# Side-chain swaps in a minibinder against very short patch repair endonuclease

The target is very short patch repair endonuclease from Pseudomonadota.

Target sequence: MADVVTPEQRSRMMSGIRGKGTKPEVLVRKALTGLGYRYRLHRRDLPGSPDIAMPGRRIAIFAQGCFWHMHAGCRFAKMPSTRPEFWHGKLSGNSARDRAVLADLTAMGWRVLWVWECAFRDLQTLSELPSLLQAWIESGEAFGEIAGPGSAVTREAG

Starting binder sequence: MQSPEEIEEGKDRLRQIVLFGYDESEAKEAAAEVIAAAPEAQKPLLRELIERFEDDYSSDFIDELRALLQ

Predicted complex (target, then binder):
Amino acid sequence: MADVVTPEQRSRMMSGIRGKGTKPEVLVRKALTGLGYRYRLHRRDLPGSPDIAMPGRRIAIFAQGCFWHMHAGCRFAKMPSTRPEFWHGKLSGNSARDRAVLADLTAMGWRVLWVWECAFRDLQTLSELPSLLQAWIESGEAFGEIAGPGSAVTREAG
Amino acid sequence: MQSPEEIEEGKDRLRQIVLFGYDESEAKEAAAEVIAAAPEAQKPLLRELIERFEDDYSSDFIDELRALLQ
């Protein structure tokens, strides 16, 4: 099977992923660079101020913390035992903002990708991130999500 | 008096606070709650995260996080 990226490009992407303390949006950016895609950062003129924008393709990419964005069914999104009503209120506001941003971007003709924290926390998903990004970008889909298994028992399949 | 599961959830929250660049005011408040609930279990991770990522944030925010280690 032909590799979507060169071995050199893959090595650079994996090196950036293993870098000390590299933030998730930087990992996504380095994966895109290794794949040969062009992008802009800090597009505050777009709804939600996406972490990464690909204007030529009208793609907006968000790196999403699972707790802060209430990732459904994800073990990283469990509500705190301390002051759960307070946190639910704060997080519900974030979730509502996410939906409004998605609707606004979609109305502007932009495609939206959420890359969830759990994807970065699972070593296999993280190693596949460049391929997963490319597959979604090339799919033409209006919306997508890249997530890890989110559960400690995914490989046991029940 | 937190269970092992609650302690791990707190650690995940500290990682999320520092790794995903959320609102600094909300992030400080969440970090303070995690630390207060289990100081001995949580301070080592917070210290490590501050050392790794301090250059990505305002010095005021980092100083507030460091104060939680007192």
């Amino acid at each position: 099977m032909a590799d979507v990226v060169t071995p050199e490009q893959r090595s650079r992407m994996m090196s950036g992923i293993r870098g000390k303390g590299t933030k998730p949006e930087v990992l996504v950016r380095k994966a895109l660079t290794g794949l040969g895609y062009r992008y802009r950062l800090h597009r505050r003129d777009l709804p939600g101020s996406p972490d990464i924008a690909m204007p030529g393709r009208r793609i907006a990419i968000f790196a999403q913390g699972c707790f802060w964005h209430m990732h459904a069914g994800c073990r990283f999104a469990k509500m705190p035992s301390t002051r759960p009503e307070f946190w639910h209120g704060k997080l519900s506001g974030n979730s509502a903002r996410d939906r409004a941003v998605l609707a606004d971007l979609t109305a502007m003709g932009w495609r939206v990708l959420w890359v969830w924290e759990c994807a970065f926390r699972d070593l296999q998903t993280l190693s596949e991130l460049p391929s997963l990004l490319q597959a979604w970008i090339e799919s033409g889909e209006a919306f997508g999500e890249i997530a890890g298994p989110g559960s400690a028992v995914t490989r046991e399949a029940g | 008096m937190q269970s092992p599961e609650e302690i791990e959830e707190g650690k995940d929250r500290l990682r999320q606070i520092v790794l995903f660049g959320y609102d600094e005011s909300e992030a400080k408040e969440a970090a303070a709650e995690v630390i207060a609930a289990a100081p001995e279990a949580q301070k080592p991770l917070l210290r490590e995260l501050i050392e790794r990522f301090e250059d990505d944030y305002s010095s005021d925010f980092i100083d507030e996080l460091r104060a939680l280690l007192q």

Every structure and outcome here expresses a computed view of the interface, and none is a laboratory measurement.

## 1. Aspartate 12 to tryptophan, tyrosine 22 to leucine

In the binder's first helix, Asp12 touches target Phe76 and forms a salt bridge with Arg121. Binder Tyr22, in the following loop, rests against target Gly65, Trp68 and His69. Predicted affinity following these swaps turns out lower, and the starting design stays.

The mutant cannot be placed reliably on the target. Losing the salt bridge may contribute, but the swaps cannot be separated.

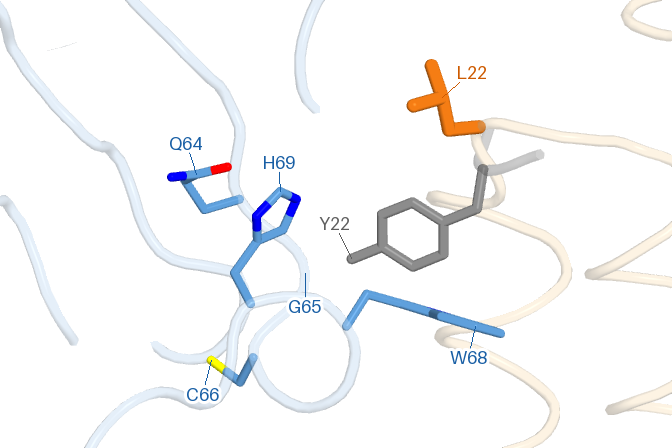
Tyrosine 22 to leucine is overlaid on the earlier pose, with the old side chain gray, the new one orange, and target residues including Gly65, Trp68 and His69 blue. The close-ups each come from a single predicted structure, whose polar contacts are dashed; some don't hold up in repeat predictions, and the text doesn't count them.

## 2. Glutamate 9 to alanine, glutamate 33 to lysine

Binder Glu9 pairs with target Lys78, while Glu33, in the binder's second helix, pairs with target Arg83 and hydrogen-bonds to Trp87. When this mutant's binding is modelled, the result is a large loss relative to the best design so far.

No dependable complex emerges. Both salt bridges are forfeited, and the lysine would probably repel target Arg83.

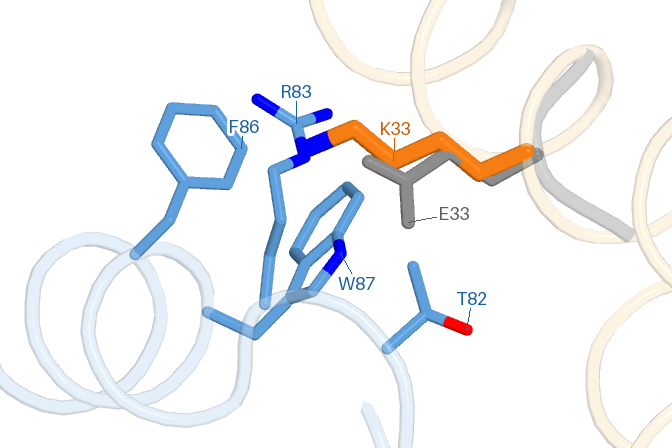
Glutamate 33 to lysine is overlaid on the earlier pose beside target Arg83 and Trp87.

## 3. Phenylalanine 20 to leucine, glutamate 33 to aspartate

Phe20, in the binder's first helix, lies against target Pro24, Ala63, Gln64, Gly65 and Glu117, and binder Glu33 engages target Arg83 and Trp87. What these swaps do to predicted binding is essentially nothing, and they are not kept.

Leu20 still reaches target Pro24, Gly65 and Glu117. Asp33 preserves the salt bridge and hydrogen bond and also touches target Thr82. Smaller residues seem acceptable here when they keep the original chemistry.

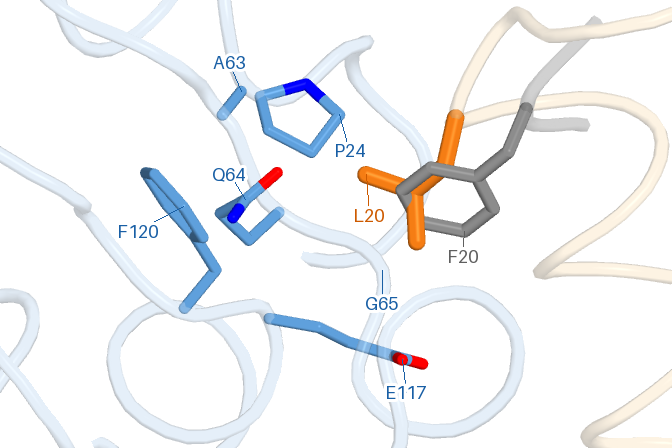
Phenylalanine 20 to leucine is shown among target Pro24, Gly65 and Glu117.

## 4. Alanine 30 to serine, glutamate 33 to lysine

Binder Ala30 and Glu33, a helical turn apart, both touch target Trp87, and the glutamate also pairs with target Arg83. Modelling suggests that, upon these swaps, the binder loses much of its affinity.

The new contacts are uncertain. A second large loss involving Lys33 points to the charge reversal, although a polar serine may also suit the tryptophan ring poorly.

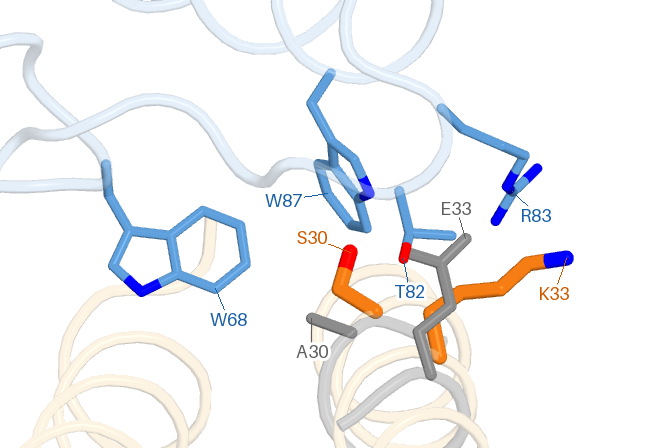
Alanine 30 to serine and glutamate 33 to lysine are overlaid on the earlier pose near target Trp68, Arg83 and Trp87.

## 5. Phenylalanine 20 to threonine, glutamate 33 to tryptophan

Binder Phe20 covers the target patch around Pro24 and Gly65, and binder Glu33 complements target Arg83. The computed outcome for these swaps is much weaker binding.

The mutant finds no convincing position. Threonine offers little nonpolar surface and tryptophan cannot form a salt bridge, so both sites may suffer.

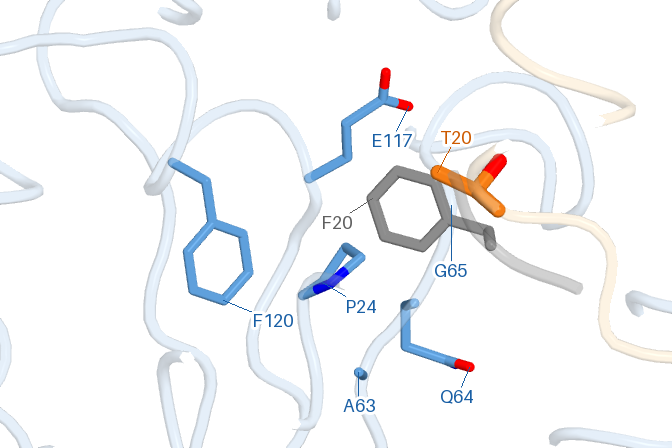
Phenylalanine 20 to threonine appears beside target Pro24, Ala63 and Gly65.

## 6. Glutamine 16 to glutamate, tyrosine 22 to phenylalanine

Gln16, in the binder's first helix, touches target Phe67 and hydrogen-bonds to Glu117 and the Phe76 backbone. Binder Tyr22 meets target Gly65, Trp68 and His69. Predicted affinity following these swaps turns out lower.

The geometry is unresolved, but glutamate lacks the amide's hydrogen-bond donor and would plausibly repel target Glu117. Any cost of removing the tyrosine hydroxyl is unknown.

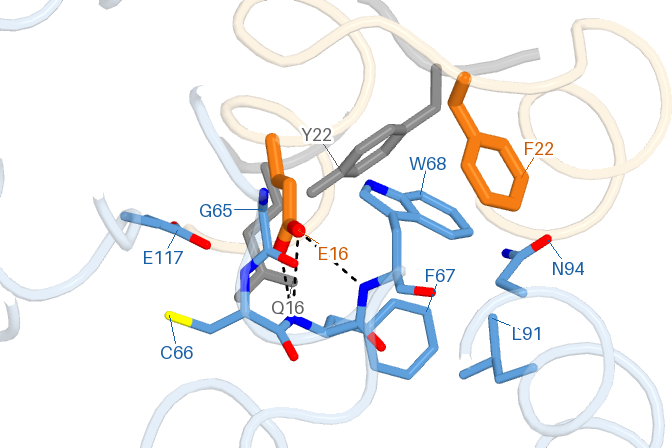
Glutamine 16 to glutamate and tyrosine 22 to phenylalanine are shown with target Phe67, Trp68 and Glu117.

## 7. Phenylalanine 20 to glutamine, glycine 21 to asparagine

Binder Phe20 sits against target Pro24 and Ala63 through Gly65, whereas its loop neighbour, binder Gly21, has no lasting target contact. When binding is modelled, the result is a large loss.

No trustworthy arrangement is found. Glutamine may be too polar to replace the ring, and losing glycine may strain the loop.

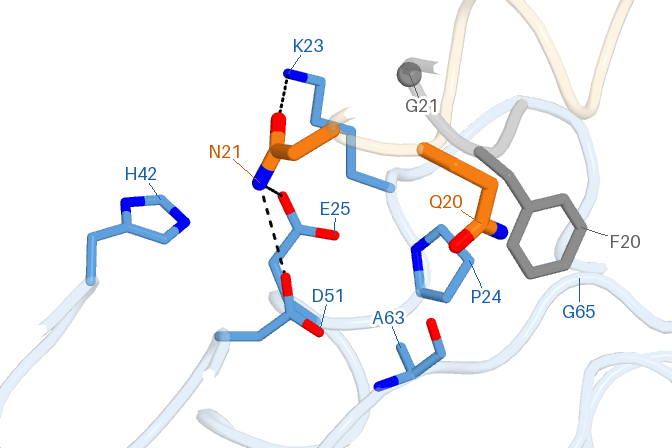
Phenylalanine 20 to glutamine and glycine 21 to asparagine appear near target Lys23, Pro24 and Gly65.

## 8. Arginine 13 to leucine, phenylalanine 20 to arginine

In the binder's first helix, Arg13 lies along target Phe67 and Pro80, and Phe20 covers the target's Pro24 patch. What this mutant does to predicted binding is reduce it.

Its placement is uncertain. Burying a charge at position 20 is probably costly even near target Glu117, and leucine has less reach than the arginine it replaces.

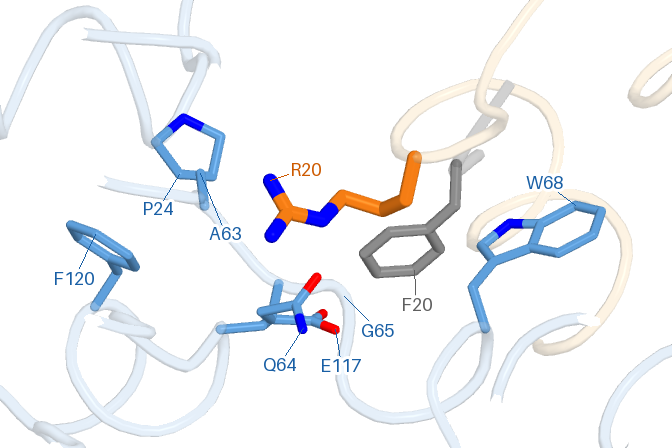
Phenylalanine 20 to arginine is shown with target Pro24, Gly65 and Glu117.

## 9. Tyrosine 22 to threonine, glutamate 26 to glutamine

Binder Tyr22 touches target Gly65, Trp68 and His69, and Glu26, in the binder's second helix, touches target Trp68 and Lys90. Modelling suggests that the binder roughly retains its affinity, so the starting design stays.

Thr22 only grazes target Trp68, while Gln26 keeps its neighbours and hydrogen-bonds to target Lys90. The binder shifts, and its Glu29 trades target Arg83 for Lys90. The tyrosine ring appears dispensable in this setting, perhaps because the new polar contacts compensate.

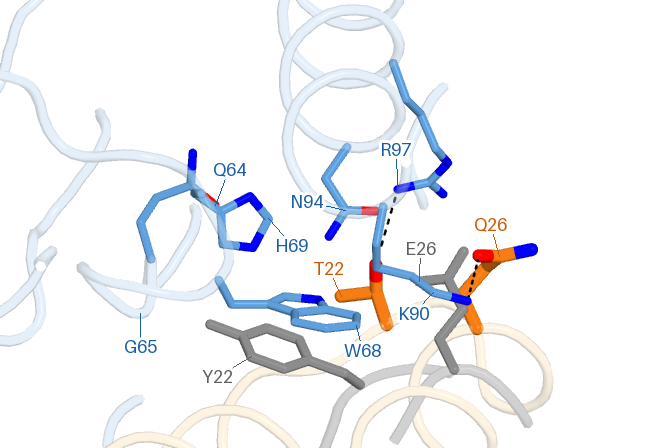
Tyrosine 22 to threonine and glutamate 26 to glutamine appear beside target Trp68, His69 and Lys90.

## 10. Arginine 15 to isoleucine, aspartate 23 to proline

Arg15, in the binder's first helix, presses against the similarly charged target Arg121. Binder Asp23, in the loop, has no persistent partner on the target. Predicted affinity following these swaps turns out higher, and both are carried forward.

In a shifted pose, Ile15 meets target Met14, and binder Ile17 gains contact with target Phe67 and Trp87. Relief of charge repulsion is a likely reason. Pro23 makes no steady contact but could help by stiffening the loop.

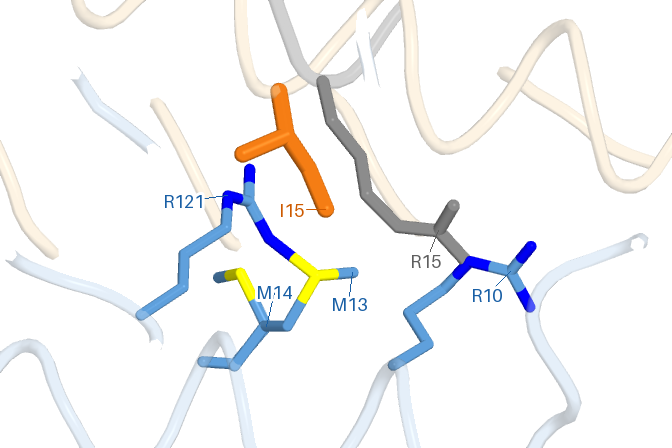
Arginine 15 to isoleucine is shown with target Met14 and Arg121.

## 11. Alanine 30 to leucine, glutamate 33 to aspartate

Binder Ala30 now touches target Trp68, Trp87 and Lys90, while binder Glu33 pairs with target Arg83 and touches Phe86 and Trp87. When binding is modelled, the result is a gain over the best design so far, and both swaps are kept.

Leu30 settles against target Phe67 and Trp87. Asp33 keeps the salt bridge, touches target Thr82 and hydrogen-bonds to Trp87. The pose shifts, and binder Arg13 gains hydrogen bonds to the target backbone. Fuller packing against the aromatic rings may explain the gain, since Asp33 earlier belonged to a neutral mutant, but neither swap is isolated.

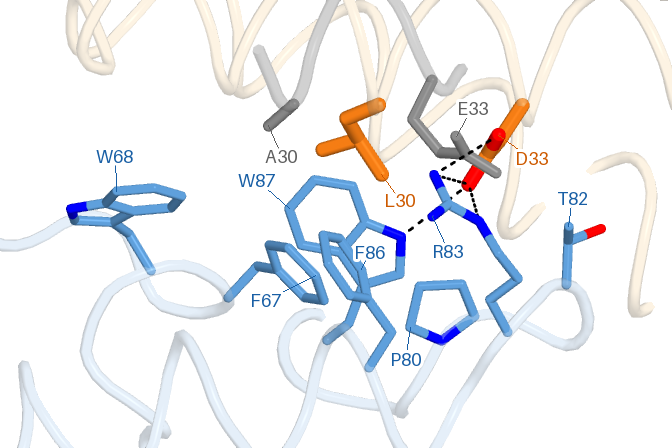
Alanine 30 to leucine and glutamate 33 to aspartate appear among target Phe67, Thr82, Arg83 and Trp87.

## 12. Arginine 13 to threonine, leucine 19 to glutamate

Binder Arg13 touches target Phe67 and hydrogen-bonds to the backbone of Phe76 and Lys78. Further along the same helix, Leu19 rests on target Ile17 and Pro24. What these swaps do to predicted binding is reduce it, and they are discarded.

Thr13 loses steady contact, while Glu19 forms salt bridges with target Arg18 and Arg121. Binder Asp12 loses its own bridge to that Arg121, so the new charge pairs apparently fail to repay what is given up.

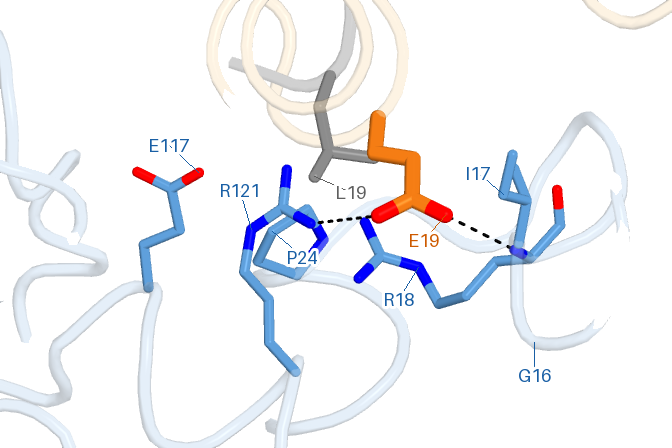
Leucine 19 to glutamate is shown with target Ile17, Arg18 and Arg121.

## 13. Arginine 13 to proline, aspartate 55 to isoleucine

Binder Arg13 holds the target backbone at Phe76 and Lys78, whereas Asp55, in the binder's third helix, makes no regular target contact. The computed outcome is much weaker binding.

The complex is poorly defined. Proline is the likelier cause, because it removes the arginine's hydrogen bonds and tends to break helices.

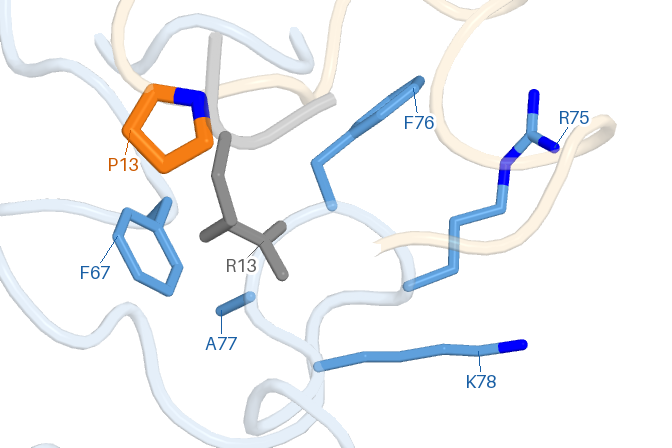
Arginine 13 to proline appears near target Phe67, Phe76 and Lys78.

## 14. Glutamine 16 to leucine, leucine 30 to valine

Binder Gln16 hydrogen-bonds to target Glu117 and the Phe76 backbone, and binder Leu30 contacts target Phe67 and Trp87. Predicted affinity following these swaps turns out far lower.

Leu16 touches target Phe67 and Glu117 without hydrogen bonding, and Val30 meets target Trp68 and Trp87. Covering a carboxylate with a nonpolar group is probably costly, and valine is both shorter than leucine and less suited to a helix.

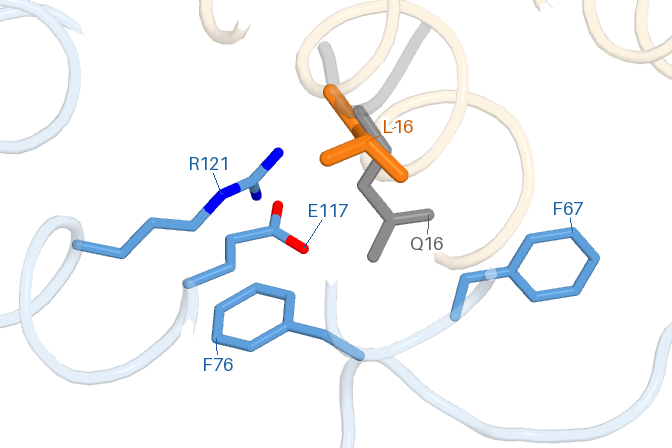
Glutamine 16 to leucine is shown beside target Phe67, Phe76 and Glu117.

## 15. Phenylalanine 20 to alanine, arginine 52 to leucine

Binder Phe20 still covers the target's Pro24 patch. Arg52, in the binder's third helix, lies against target Met14, Ile17 and the like-charged Arg18, hydrogen-bonding to that isoleucine's backbone. Modelling suggests that, upon these swaps, the binder loses much of its affinity.

Ala20 makes no lasting contact, Leu52 only brushes target Met14 and Ile17, and binder Leu19 loses its packing. The vacated patch is the likeliest cause, in line with earlier losses involving position 20.

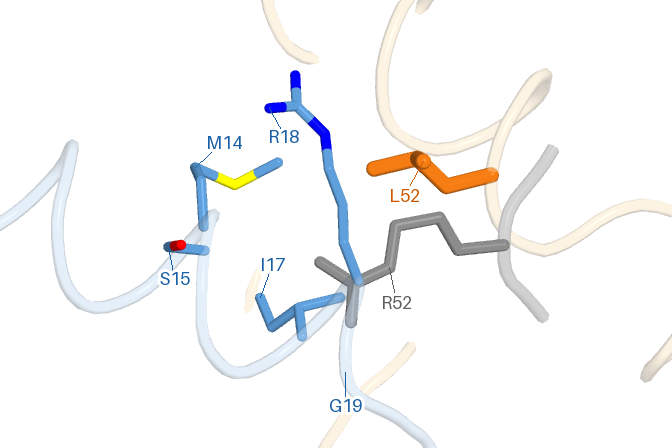
Arginine 52 to leucine appears with target Met14, Ile17 and Arg18.

## 16. Glutamate 9 to asparagine, leucine 30 to proline

Binder Glu9 pairs with target Lys78, and binder Leu30 leans on target Phe67 and Trp87. When binding is modelled, the result is a large loss.

No reliable structure shows the new contacts. Proline probably distorts the second helix, and neutral asparagine cannot sustain the salt bridge.

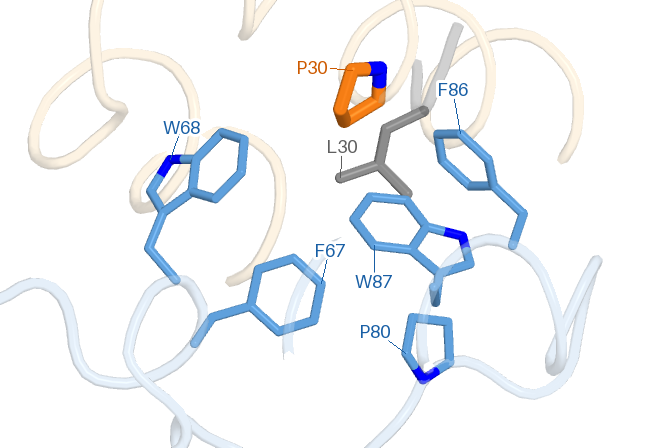
Leucine 30 to proline is shown among target Phe67, Trp68 and Trp87.

## 17. Phenylalanine 20 to arginine, aspartate 33 to arginine

Binder Phe20 lies on the target's Pro24 patch, and binder Asp33 engages target Thr82, Arg83 and Trp87. What this mutant does to predicted binding is reduce it sharply.

It has no well-defined placement. Two earlier suspects coincide here: a charge in place of the nonpolar ring, and a positive residue facing target Arg83.

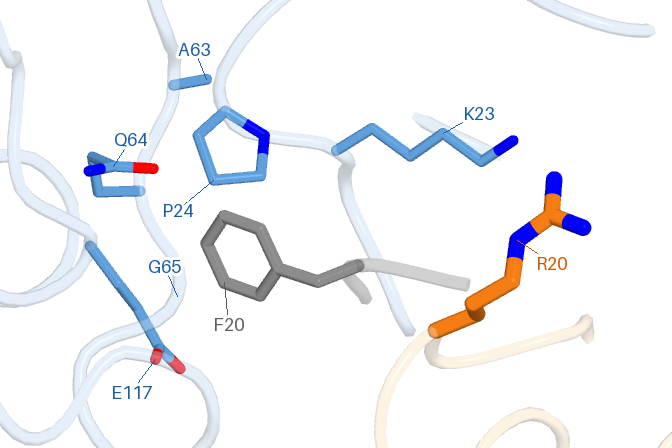
Phenylalanine 20 to arginine appears near target Lys23, Pro24 and Glu117.

## 18. Glutamine 16 to serine, arginine 52 to alanine

Binder Gln16 hydrogen-bonds to target Glu117 and the Phe76 backbone. Binder Arg52 bonds to the backbone of target Ile17, close to Arg18. Modelling suggests that, upon these swaps, the binder gains greatly in affinity, and both are kept.

Ser16 retains the bond to target Glu117, and Ala52 only skims target Lys20 and Gly21. Binder Glu6, Arg13 and Tyr22 gain contacts with target Ser81, Pro80 and Gly65, respectively. Removing repulsion from target Arg18 while keeping a compact donor at position 16 may let the binder seat better, though each swap's share is unknown. Leu52 also removed that charge, but any benefit was presumably masked by the loss of Phe20.

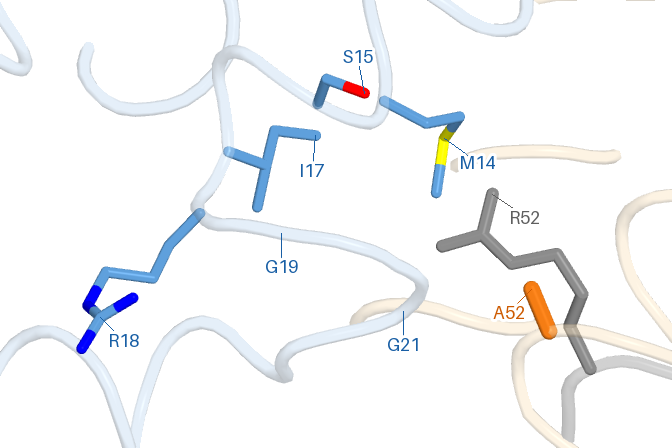
Arginine 52 to alanine is shown with target Ile17, Arg18 and Gly21.

## What the target wants from a binder

The best design overall is mutant 18, which carries Ile15, Ser16, Pro23, Leu30, Asp33 and Ala52 and is predicted to bind far better than the start.

Final binder sequence: MQSPEEIEEGKDRLISIVLFGYPESEAKELAADVIAAAPEAQKPLLRELIEAFEDDYSSDFIDELRALLQ

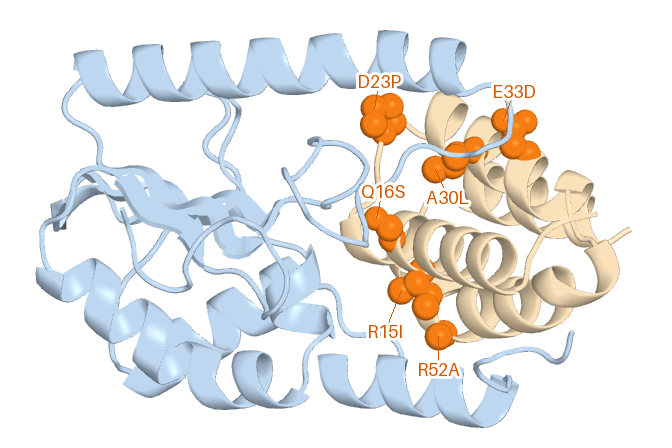
The final complex shows the target in pale blue, the binder in pale orange, and side chains that differ from the start as orange spheres.

Because the swaps come in pairs, preferences at single positions are inferences. The predictions favor a sizeable nonpolar residue, phenylalanine or leucine, at binder position 20 against target Pro24 and Gly65. They also favor leucine at 19 beside target Ile17, and leucine at 30 against target Phe67, Trp68 and Trp87. Binder position 22 seems less dependent on a ring.

Around this packing, they favor an acid at binder position 33 for target Arg83 and Trp87, a hydrogen-bond donor such as serine at 16 for target Glu117, and arginine at 13 to reach the backbone of target Lys78. The acids at binder positions 9 and 12 appear worth keeping for their salt bridges to the target's basic residues.

The predictions disfavor positive charge at binder positions 15, 33 and 52, where it meets target arginines. They also argue against very small, polar or charged residues at 20, acidic or nonpolar residues at 16, and proline at the helical positions 13 and 30, although the loop accepts it at 23.